# A nanobody against a DUF938 domain-containing protein

## Sequences and site

Target, a DUF938 domain-containing protein from Rhodobacterales: MKKPLILPDSPHLKDQTGDGRLHAPSAARNQEPIAEVLAQILPERGDVLELASGTGQHICAFAARWPDLTWQPSDVEDDRLDSVGAWGREAKLANLREAIRLDAVGGWDALGKTYDFIYVVNLLHLISDDQAAAVLSGMAGALSPGGQVMIYGPFSDNSAFRSEGDASFHSSLQSQDPEIGYKDSQWVLSRLEAAGLKDLSERQMPANNLILYAVKSSCS

Starting binder, a nanobody (VHH): QVQLQESGGGLVEAGGSLRLSCLGSGLDLALYDVGWFRQAPGKEREFVASIDLRDGSTNYADSVKGRFTISRDNAKNTVYLQMSSLKPEDTAVYYCAGDRGMIAAVWGQGTQVTVSS

Folding the sequences together gives this model.
């Protein structure tokens, strides 16, 4: 299998402070635009699950901003789990849980609880259609009644790329692994609807990204 | 070997200008979101500027808006940070970094910028 274009963190920066915190430029750039949407949709209280937490920059910043919510980071890679832990120790936040190892494709049975808000940033274009479907199904299944799902990233729209840069990035991803690449926003929304979610919507975000959103019914 | 190398740092008087360069080796920076960050002694690393791989849109920290410009030259596999109207509080080690959609970042070693009053 061709790997995504994953590069090791530079040795010069991995342990500059000796605390293990990793940094990602895209996380720094998109943090505030995402937070502005979260301010409109987050519940006042409840449990929040982040999938593929990456460095941990987002969830630590969000947990600090919304202290009445309990934030659960998750990832599958050891260095990213360690980085999330390092960010959490530095931030000293009572509402940020220790990161858990969660394979968002197939690890949902071991989770053992539901969440009021589940979100993921920049994952779906890096996995196959079948894997993305499994992630969406798992997110929907792990929501509590009335819970919400939010998905941020690049998407195509009705099988058309929304810019030349998006088409180029998609081609680059497929040259590394022909099974990965952009998902269509309508396809994602239809999968969420098929999983029983409602109030489907999308929002334009900077850099031609989208937020895709859905809600689980409050009653059976 | 994949790496990013910053250059162009140095000592400059307040009000002066400097251009930092970030050269990619073993990777195509056109395929990355690229950002500049800085860290002053005893302070947290902070975001300075970024350029998006897909549409070339730029973002700046409020503290540098109007004074700094990020740009990209794909033919040279290089990202620049043009700094003008420099202030002593801009003194820091400047790092460039690239990533692709939250996959692990590649960082340069940093270049020192010192602005004398």
């Amino acid at each position: 299998m061709k790997k995504p274009l994953i590069l090791p963190d530079s040795p010069h920066l991995k342990d500059q402070t000796g605390d293990g915190r990793l940094h990602a430029p895209s996380a720094a750039r998109n943090q505030e635009p995402i937070a502005e949407v979260l301010a409109q949709i987050l519940p006042e209280r409840g449990d929040v699950l982040e999938l593929a937490s990456g460095t941990g920059q987002h969830i630590c910043a969000f947990a600090a901003r919304w202290p009445d919510l309990t934030w659960q980071p998750s990832d599958v890679e050891d260095d990213r789990l360690d980085s999330v832990g390092a960010w959490g120790r530095e931030a000293k936040l009572a509402n940020l849980r220790e990161a858990i190892r969660l394979d968002a494709v197939g690890g949902w049975d071991a989770l053992g609880k539901t969440y009021d808000f589940i979100y993921v940033v920049n994952l779906l274009h890096l996995i196959s259609d079948d894997q993305a479907a499994a992630v969406l199904s798992g997110m929907a299944g792990a929501l509590s009644p009335g819970g919400q799902v939010m998905i941020y990233g690049p998407f195509s729209d009705n099988s058309a790329f929304r810019s030349e840069g998006d088409a180029s990035f998609h081609s680059s991803l497929q040259s590394q692994d022909p099974e990965i690449g952009y998902k269509d926003s309508q396809w994602v929304l239809s999968r969420l609807e098929a999983a029983g979610l409602k109030d489907l919507s999308e929002r334009q975000m900077p850099a031609n990204n989208l937020i895709l959103y859905a809600v689980k019914s409050s009653c059976s | 070997q994949v790496q990013l190398q910053e250059s162009g740092g140095g000592l400059v008087e307040a009000g002066g200008s400097l251009r930092l360069s970030c050269l990619g080796s073993g990777l195509d920076l056109a395929l990355y979101d690229v950002g500049w960050f800085r860290q002053a002694p005893g302070k947290e690393r902070e975001f300075v500027a970024s350029i998006d791989l897909r549409d070339g849109s730029t973002n700046y920290a409020d503290s540098v808006k109007g004074r700094f410009t990020i740009s990209r030259d794909n033919a040279k596999n290089t990202v620049y940070l043009q700094m003008s109207s420099l202030k002593p509080e801009d003194t820091a080690v400047y790092y460039c970094a690239g990533d692709r959609g939250m996959i692990a970042a590649v960082w340069g070693q940093g270049t020192q910028v010192t602005v004398s009053s």

The starting binder lay across a helical stretch of the target from Pro25 to Arg29 and reached a second helix carrying Asp166, Phe169 and Ser172. Its framework met target Leu13, Gln16, Arg21 and His23. Numbering runs sequentially along each chain, without an antibody scheme.

All structures and all effects of sequence changes were computed, not measured. Each variant was made from, and compared with, the parent sequence, meaning the best design up to that point. Substitutions always refer to the binder.

## CDR3 and the neighboring loops

The first variant combined leucine 29 to valine and aspartate 33 to asparagine (CDR1), aspartate 55 to valine (CDR2) and methionine 102 to serine (CDR3). The predicted verdict was strongly beneficial, and it became the parent sequence. Asn33 traded a salt bridge with target Arg29 for hydrogen bonds to Ser26 and Arg29, Val55 stayed against target Ala207, and Ser102 only grazed the target Asn122 that methionine had rested on. Binder Ala30 and Tyr32 newly engaged the Phe169 helix. No single substitution could be credited.

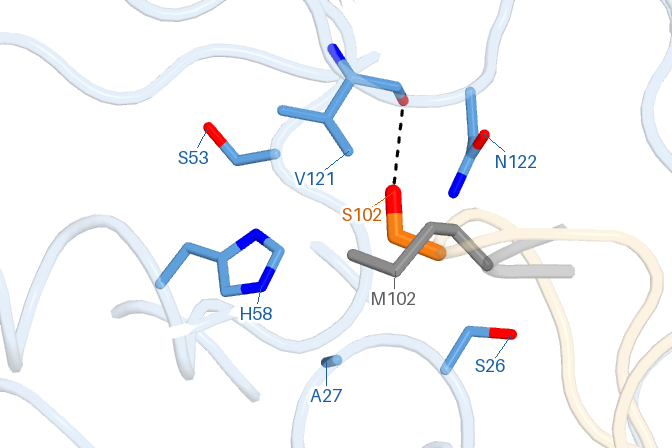
Methionine 102 to serine near target Ser26, Val121 and Asn122, with the old side chain gray, the new one orange and target residues blue. Each close-up shows one of several predicted models, with close polar atoms joined by dashes; the description keeps to bonds found in a majority of the models.

For aspartate 28 to phenylalanine (CDR1), glycine 101 to serine and alanine 105 to leucine (both CDR3), the bottom line was poorer predicted binding. Ser101 hydrogen-bonded to the backbone of target Asn122, and Leu105 met target Pro11, His23 and Ala24. However, position 28 lost its backbone bond to target Gln176, and binder Ala30 left Ser172 and Leu173. The loosening of CDR1 may have outweighed the additions.

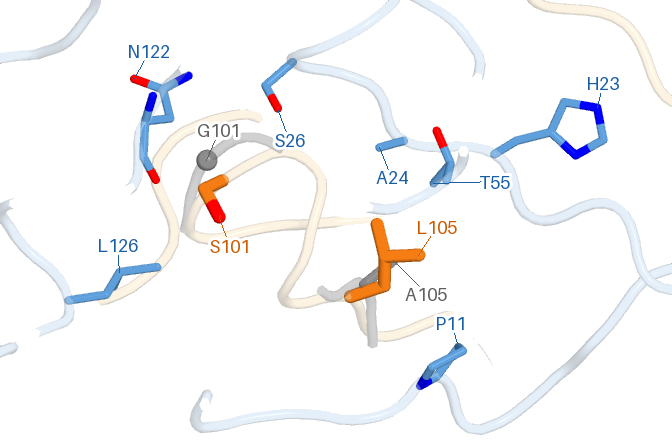
Alanine 105 to leucine and glycine 101 to serine, with target Pro11, His23, Ala24 and Asn122.

With glycine 101 to asparagine alone, the predicted affinity fell. Glycine had only brushed target Ser26 and Asn122, whereas asparagine lay against Asn122 and Leu126 and made a backbone bond to Ser26. Binder Asn33 lost its own bond to Ser26. Contacts explained the decline poorly; the loop may have needed glycine's small size or backbone freedom.

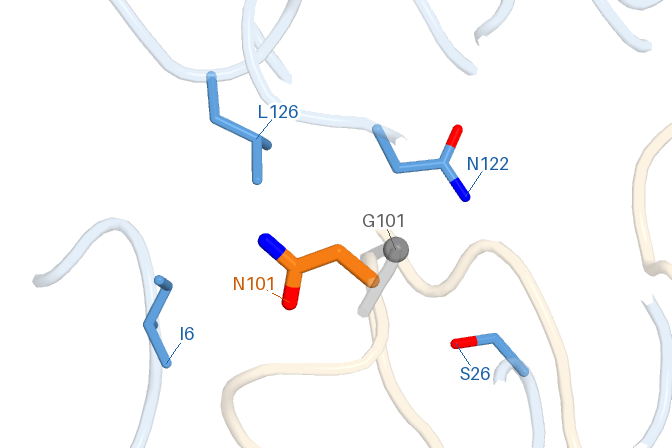
Glycine 101 to asparagine, with target Ser26, Asn122 and Leu126.

After tyrosine 32 to leucine, glycine 35 to leucine (CDR1), arginine 100 to valine and isoleucine 103 to valine (CDR3), the binder was expected to bind far more loosely. Leu32 could not make tyrosine's hydrogen bond to target Asn122, Val100 lost the bond to target Gln176, and Val103 reached fewer target leucines. Leu35 put bulk against target Pro25 and Ser26. The pose shifted, and framework Glu44 lost its salt bridge to target Arg21.

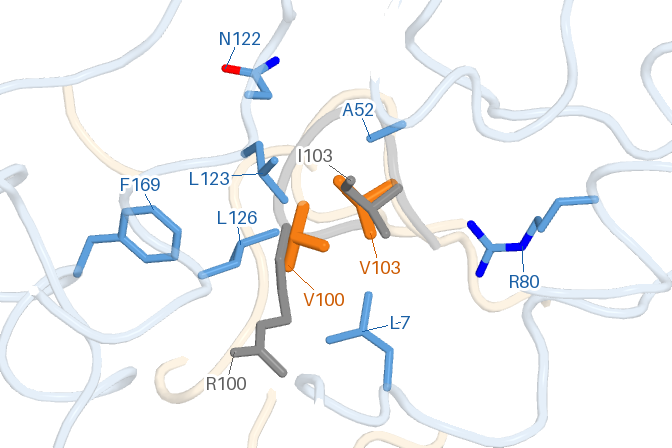
Isoleucine 103 to valine and arginine 100 to valine, with target Leu7, Arg80, Leu123 and Leu126.

## CDR1, CDR2 and the Phe169 helix

Aspartate 28 to serine left predicted binding about level with the parent sequence, which was retained. Both residues bonded to target Gln176 through their backbone, which probably explained why the carboxylate was dispensable.

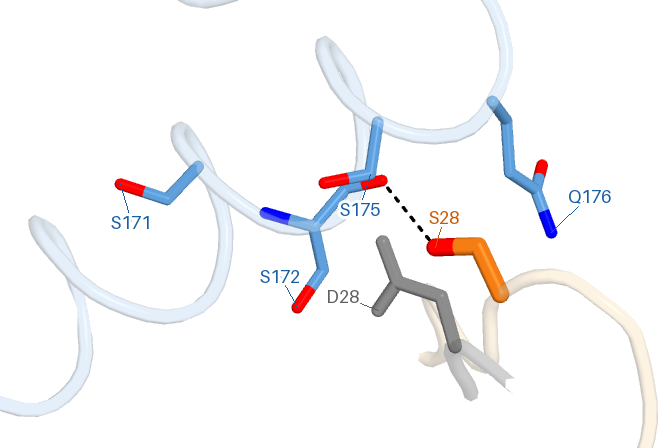
Aspartate 28 to serine, with target Ser172, Ser175 and Gln176.

Alanine 30 to valine, asparagine 33 to aspartate and alanine 105 to leucine were together judged beneficial in the prediction, and were carried forward. Val30 kept target Ser172 and Leu173 and exchanged Gln176 for Phe169, a natural partner for an aliphatic group. Asp33 restored the salt bridge to target Arg29, and Leu105 rested on target Pro8. Their shares of the gain were not separated.

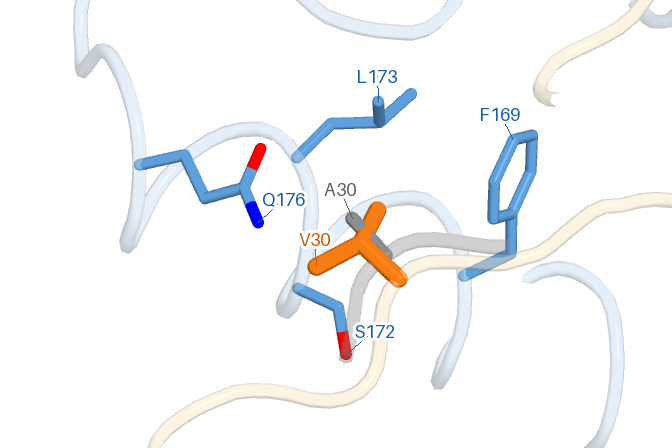
Alanine 30 to valine, with target Phe169, Ser172, Leu173 and Gln176.

The bottom line on aspartate 28 to asparagine, aspartate 33 to glutamate, aspartate 52 to tyrosine and arginine 54 to asparagine was weaker modelled binding, with a shifted pose. Glu33 preserved the salt bridge to target Arg29, and Tyr52 added a hydrogen bond to target Asn209. But Asn28 made no lasting contact, and in CDR2 the neutral Asn54 replaced arginine's salt bridge to target Asp166 with a hydrogen bond. Either loss could have contributed.

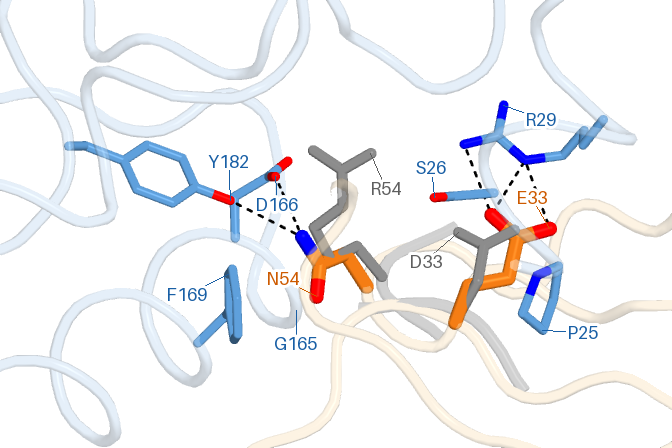
Arginine 54 to asparagine and aspartate 33 to glutamate, with target Arg29, Asp166, Phe169 and Tyr182.

With valine 30 to leucine, the predicted affinity rose, and this variant became the parent sequence. Leucine kept target Phe169 and Ser172, reached Ser168 in place of Leu173, and added a backbone hydrogen bond to Ser172. Binder Val29 also settled against target Gln176. The longer hydrophobic side chain apparently seated CDR1 better along the helix.

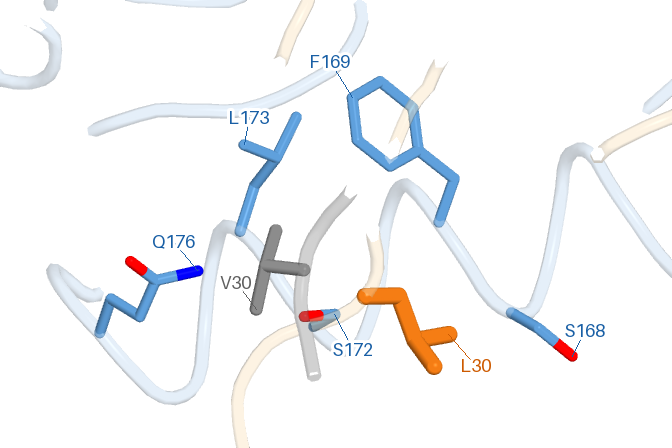
Valine 30 to leucine, with target Ser168, Phe169, Ser172 and Leu173.

## Around target Pro25 and Leu126

After aspartate 28 to phenylalanine, aspartate 52 to serine, arginine 100 to proline and isoleucine 103 to glycine, binding was predicted to be much weaker, and the binder could not be placed reliably. In the parent sequence, Asp52 had lain against target Arg29, Arg100 had bonded to target Asp9 and Gln176, and Ile103 had nestled among target Pro11, Leu22, Thr55 and Arg80. Removing both large CDR3 side chains was a plausible cause.

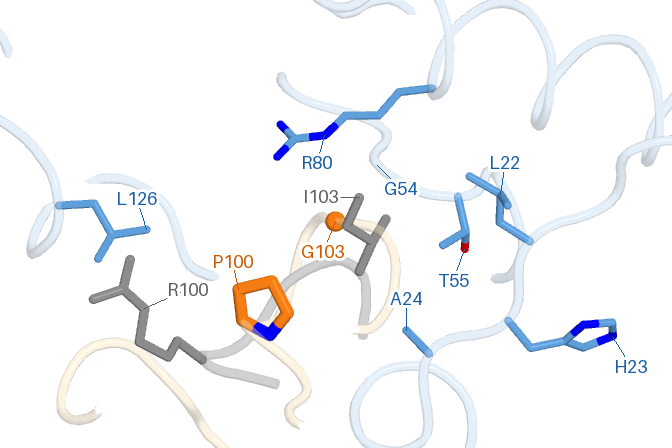
Isoleucine 103 to glycine and arginine 100 to proline, with target Leu22, Thr55, Arg80 and Leu126.

Glycine 35 to leucine by itself sent predicted binding far below the parent sequence and left no trustworthy pose. Glycine had sat just within reach of target Pro25, so there was probably too little room for leucine. This agreed with the earlier variant that carried Leu35.

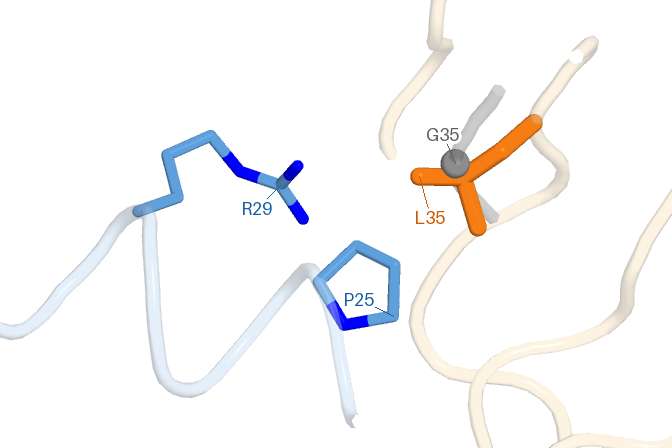
Glycine 35 to leucine, with target Pro25 and Arg29.

For tyrosine 32 to leucine, threonine 58 to asparagine (CDR2) and aspartate 99 to phenylalanine (CDR3), the computed verdict was strongly detrimental, with no dependable placement. Tyr32 had lain against target Pro154 and Phe169 while hydrogen-bonding to Asn122 and Asn209, and Asp99 had bonded to target Ser26. Neither nonpolar replacement could supply such side-chain bonds. Thr58 had only skimmed target Arg29.

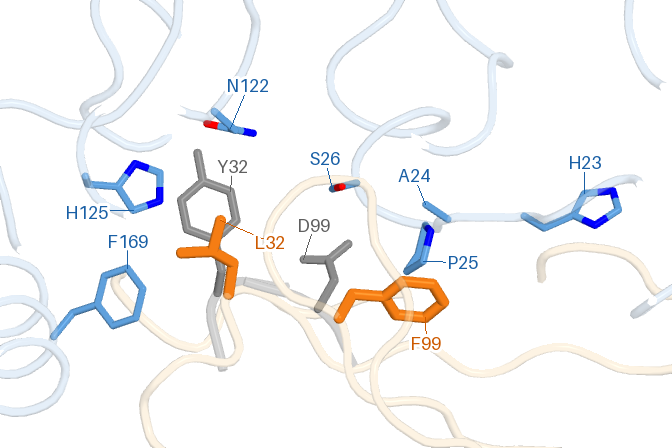
Tyrosine 32 to leucine and aspartate 99 to phenylalanine, with target Pro25, Ser26, Asn122 and Phe169.

## Around target Asp9 and Asp166

Arginine 54 to glycine, arginine 100 to asparagine and isoleucine 103 to threonine came out as far poorer predicted binding, again without a credible pose. The variant removed the positive charges facing target Asp166 and Asp9 and made position 103 smaller and more polar, so the cause could not be assigned.

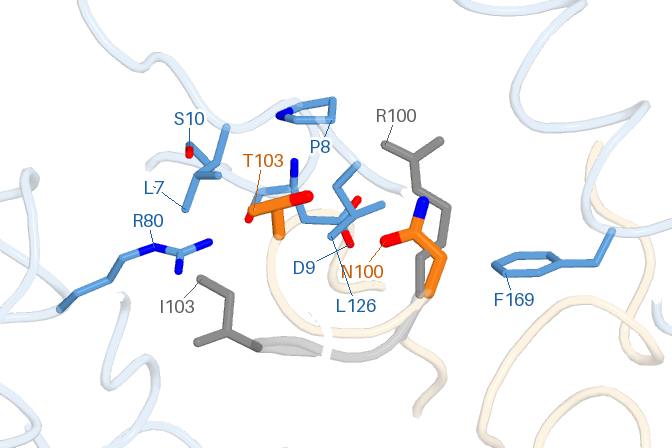
Isoleucine 103 to threonine and arginine 100 to asparagine, with the variant laid onto the earlier design's pose near target Asp9, Arg80 and Leu126.

With arginine 100 to glycine alone, the modelled affinity dropped. The backbone bond to target His125 survived, but the salt bridge to Asp9, the hydrogen bond to Gln176 and the packing against Phe169 and Leu173 disappeared. Binder Leu30 also lost its bond to target Ser172, suggesting that the long side chain had helped steady CDR1.

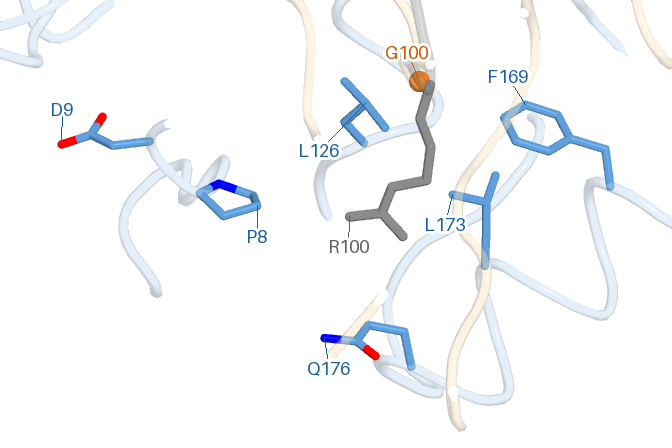
Arginine 100 to glycine, with target Asp9, Phe169, Leu173 and Gln176.

After serine 50 to methionine (CDR2), arginine 54 to methionine, aspartate 99 to serine and glycine 101 to asparagine, the binder was predicted to bind much more loosely, in a different pose. Met50 still met target Pro25, but Met54 merely grazed Arg29, Ser99 left Ser26, and Asn101 moved to Phe169. Losing the polar bonds at 54 and 99 together may have let the binder reorient.

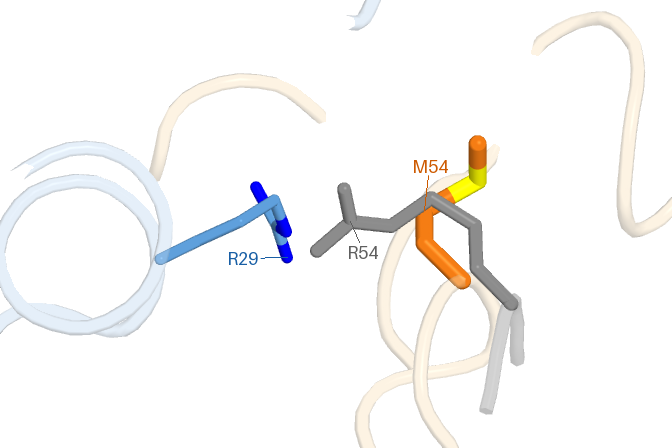
Arginine 54 to methionine near target Arg29, with the old binder laid onto the new pose.

Arginine 100 to lysine kept predicted binding roughly flat, and the parent sequence stood. Lysine preserved the bonds to target His125 and Gln176 and lay against Leu126, but made no salt bridge to Asp9. Set beside the glycine result, this suggested that length and a hydrogen-bond donor mattered more than that ion pair.

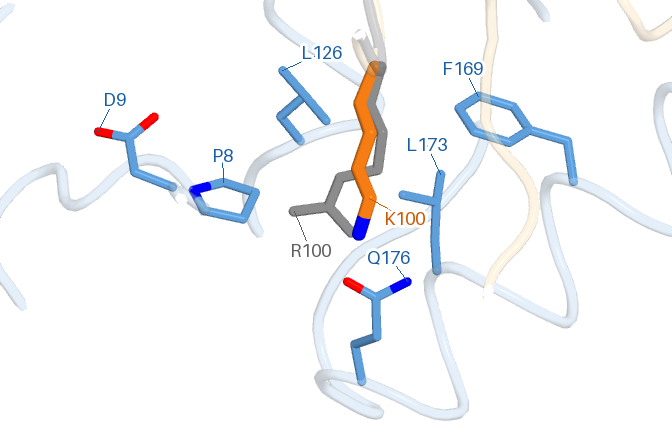
Arginine 100 to lysine, with target Asp9, Leu126 and Gln176.

Arginine 54 to glutamate was rated strongly detrimental to predicted binding. Arginine had paired with target Asp166 and hydrogen-bonded to Tyr182, Asn209 and the Ala207 backbone. Glutamate found target Ser163 and nearby backbone, but placed a negative charge beside Asp166. The pose shifted and binder Leu30 came off target Phe169, plausibly through repulsion and the loss of arginine's bonds.

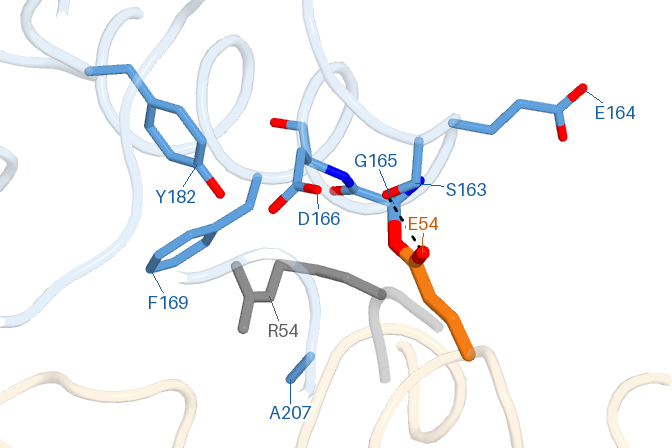
Arginine 54 to glutamate, with target Ser163, Gly165, Asp166 and Tyr182.

## CDR3 and its surroundings

The bottom line on leucine 105 to isoleucine was essentially unchanged predicted binding, so leucine stayed. Isoleucine sat more closely against target Asp9, which leucine had only brushed. This position seemed indifferent to the branching of the side chain.

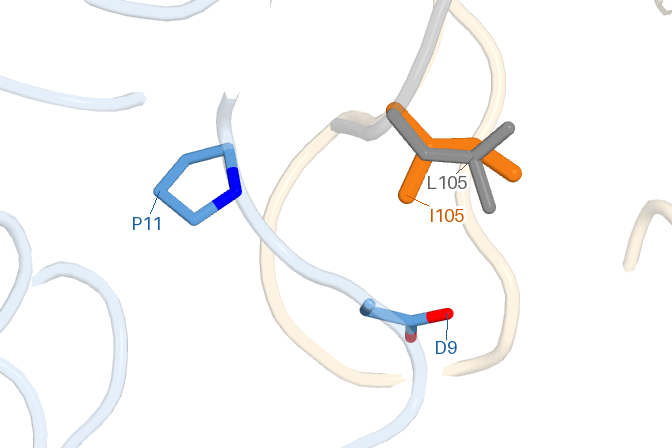
Leucine 105 to isoleucine, with target Asp9 and Pro11.

With valine 29 to leucine, tyrosine 32 to phenylalanine, aspartate 52 to asparagine and glycine 101 to tryptophan, the predicted affinity fell sharply and the pose shifted. Trp101 lay against target Leu126 and Phe169, and Asn52 remained on Arg29. However, Leu29 and Phe32 had no persistent contacts, and binder Leu30 left the helix. The bulky indole or the missing tyrosine hydroxyl may have dislodged CDR1.

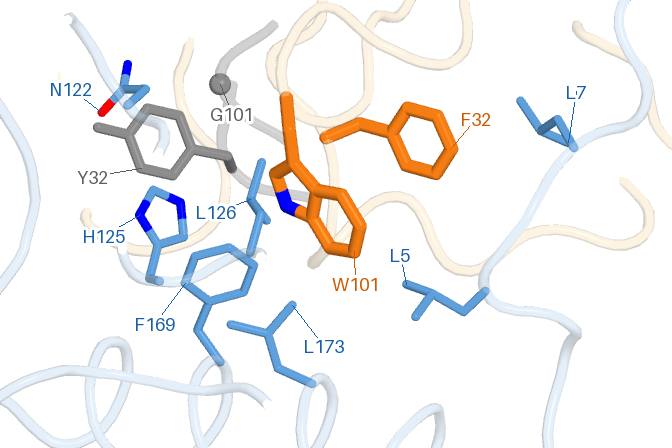
Glycine 101 to tryptophan and tyrosine 32 to phenylalanine, with target Asn122, Leu126 and Phe169.

## The resulting design

The best design was the variant that introduced Leu30: QVQLQESGGGLVEAGGSLRLSCLGSGLDVLLYDVGWFRQAPGKEREFVASIDLRVGSTNYADSVKGRFTISRDNAKNTVYLQMSSLKPEDTAVYYCAGDRGSIALVWGQGTQVTVSS

It differed from the start at Val29, Leu30, Val55, Ser102 and Leu105, with position 33 back at aspartate. Its predicted binding was far better than the start's, and its interface was modelled with confidence.

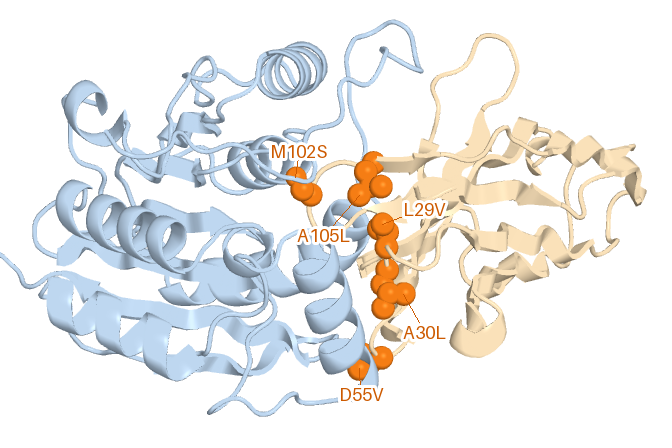
The whole final complex, with the target pale blue, the binder pale orange and side chains that differ from the start as orange spheres.

## What the target wanted from a binder

Single substitutions gave the clearest guidance. The predictions favored leucine over valine at binder position 30 against target Phe169, arginine at 54 facing target Asp166, and a long basic residue at 100 reaching target Gln176. They favored glycine at 35, beside target Pro25, and at 101, beside target Ser26 and Asn122.

Combined variants gave weaker support to Tyr32 for bonding to target Asn122 and Asn209, Asp33 opposite target Arg29, Asp99 on target Ser26, and a bulky aliphatic residue at 103 near target Leu22. Position 28 tolerated serine, and 105 tolerated isoleucine.

The predictions argued against bulk at 35 or 101, negative charge at 54, and removal of the side chain at 100. New contacts often failed to help when CDR1 lost its hold on the Phe169 helix.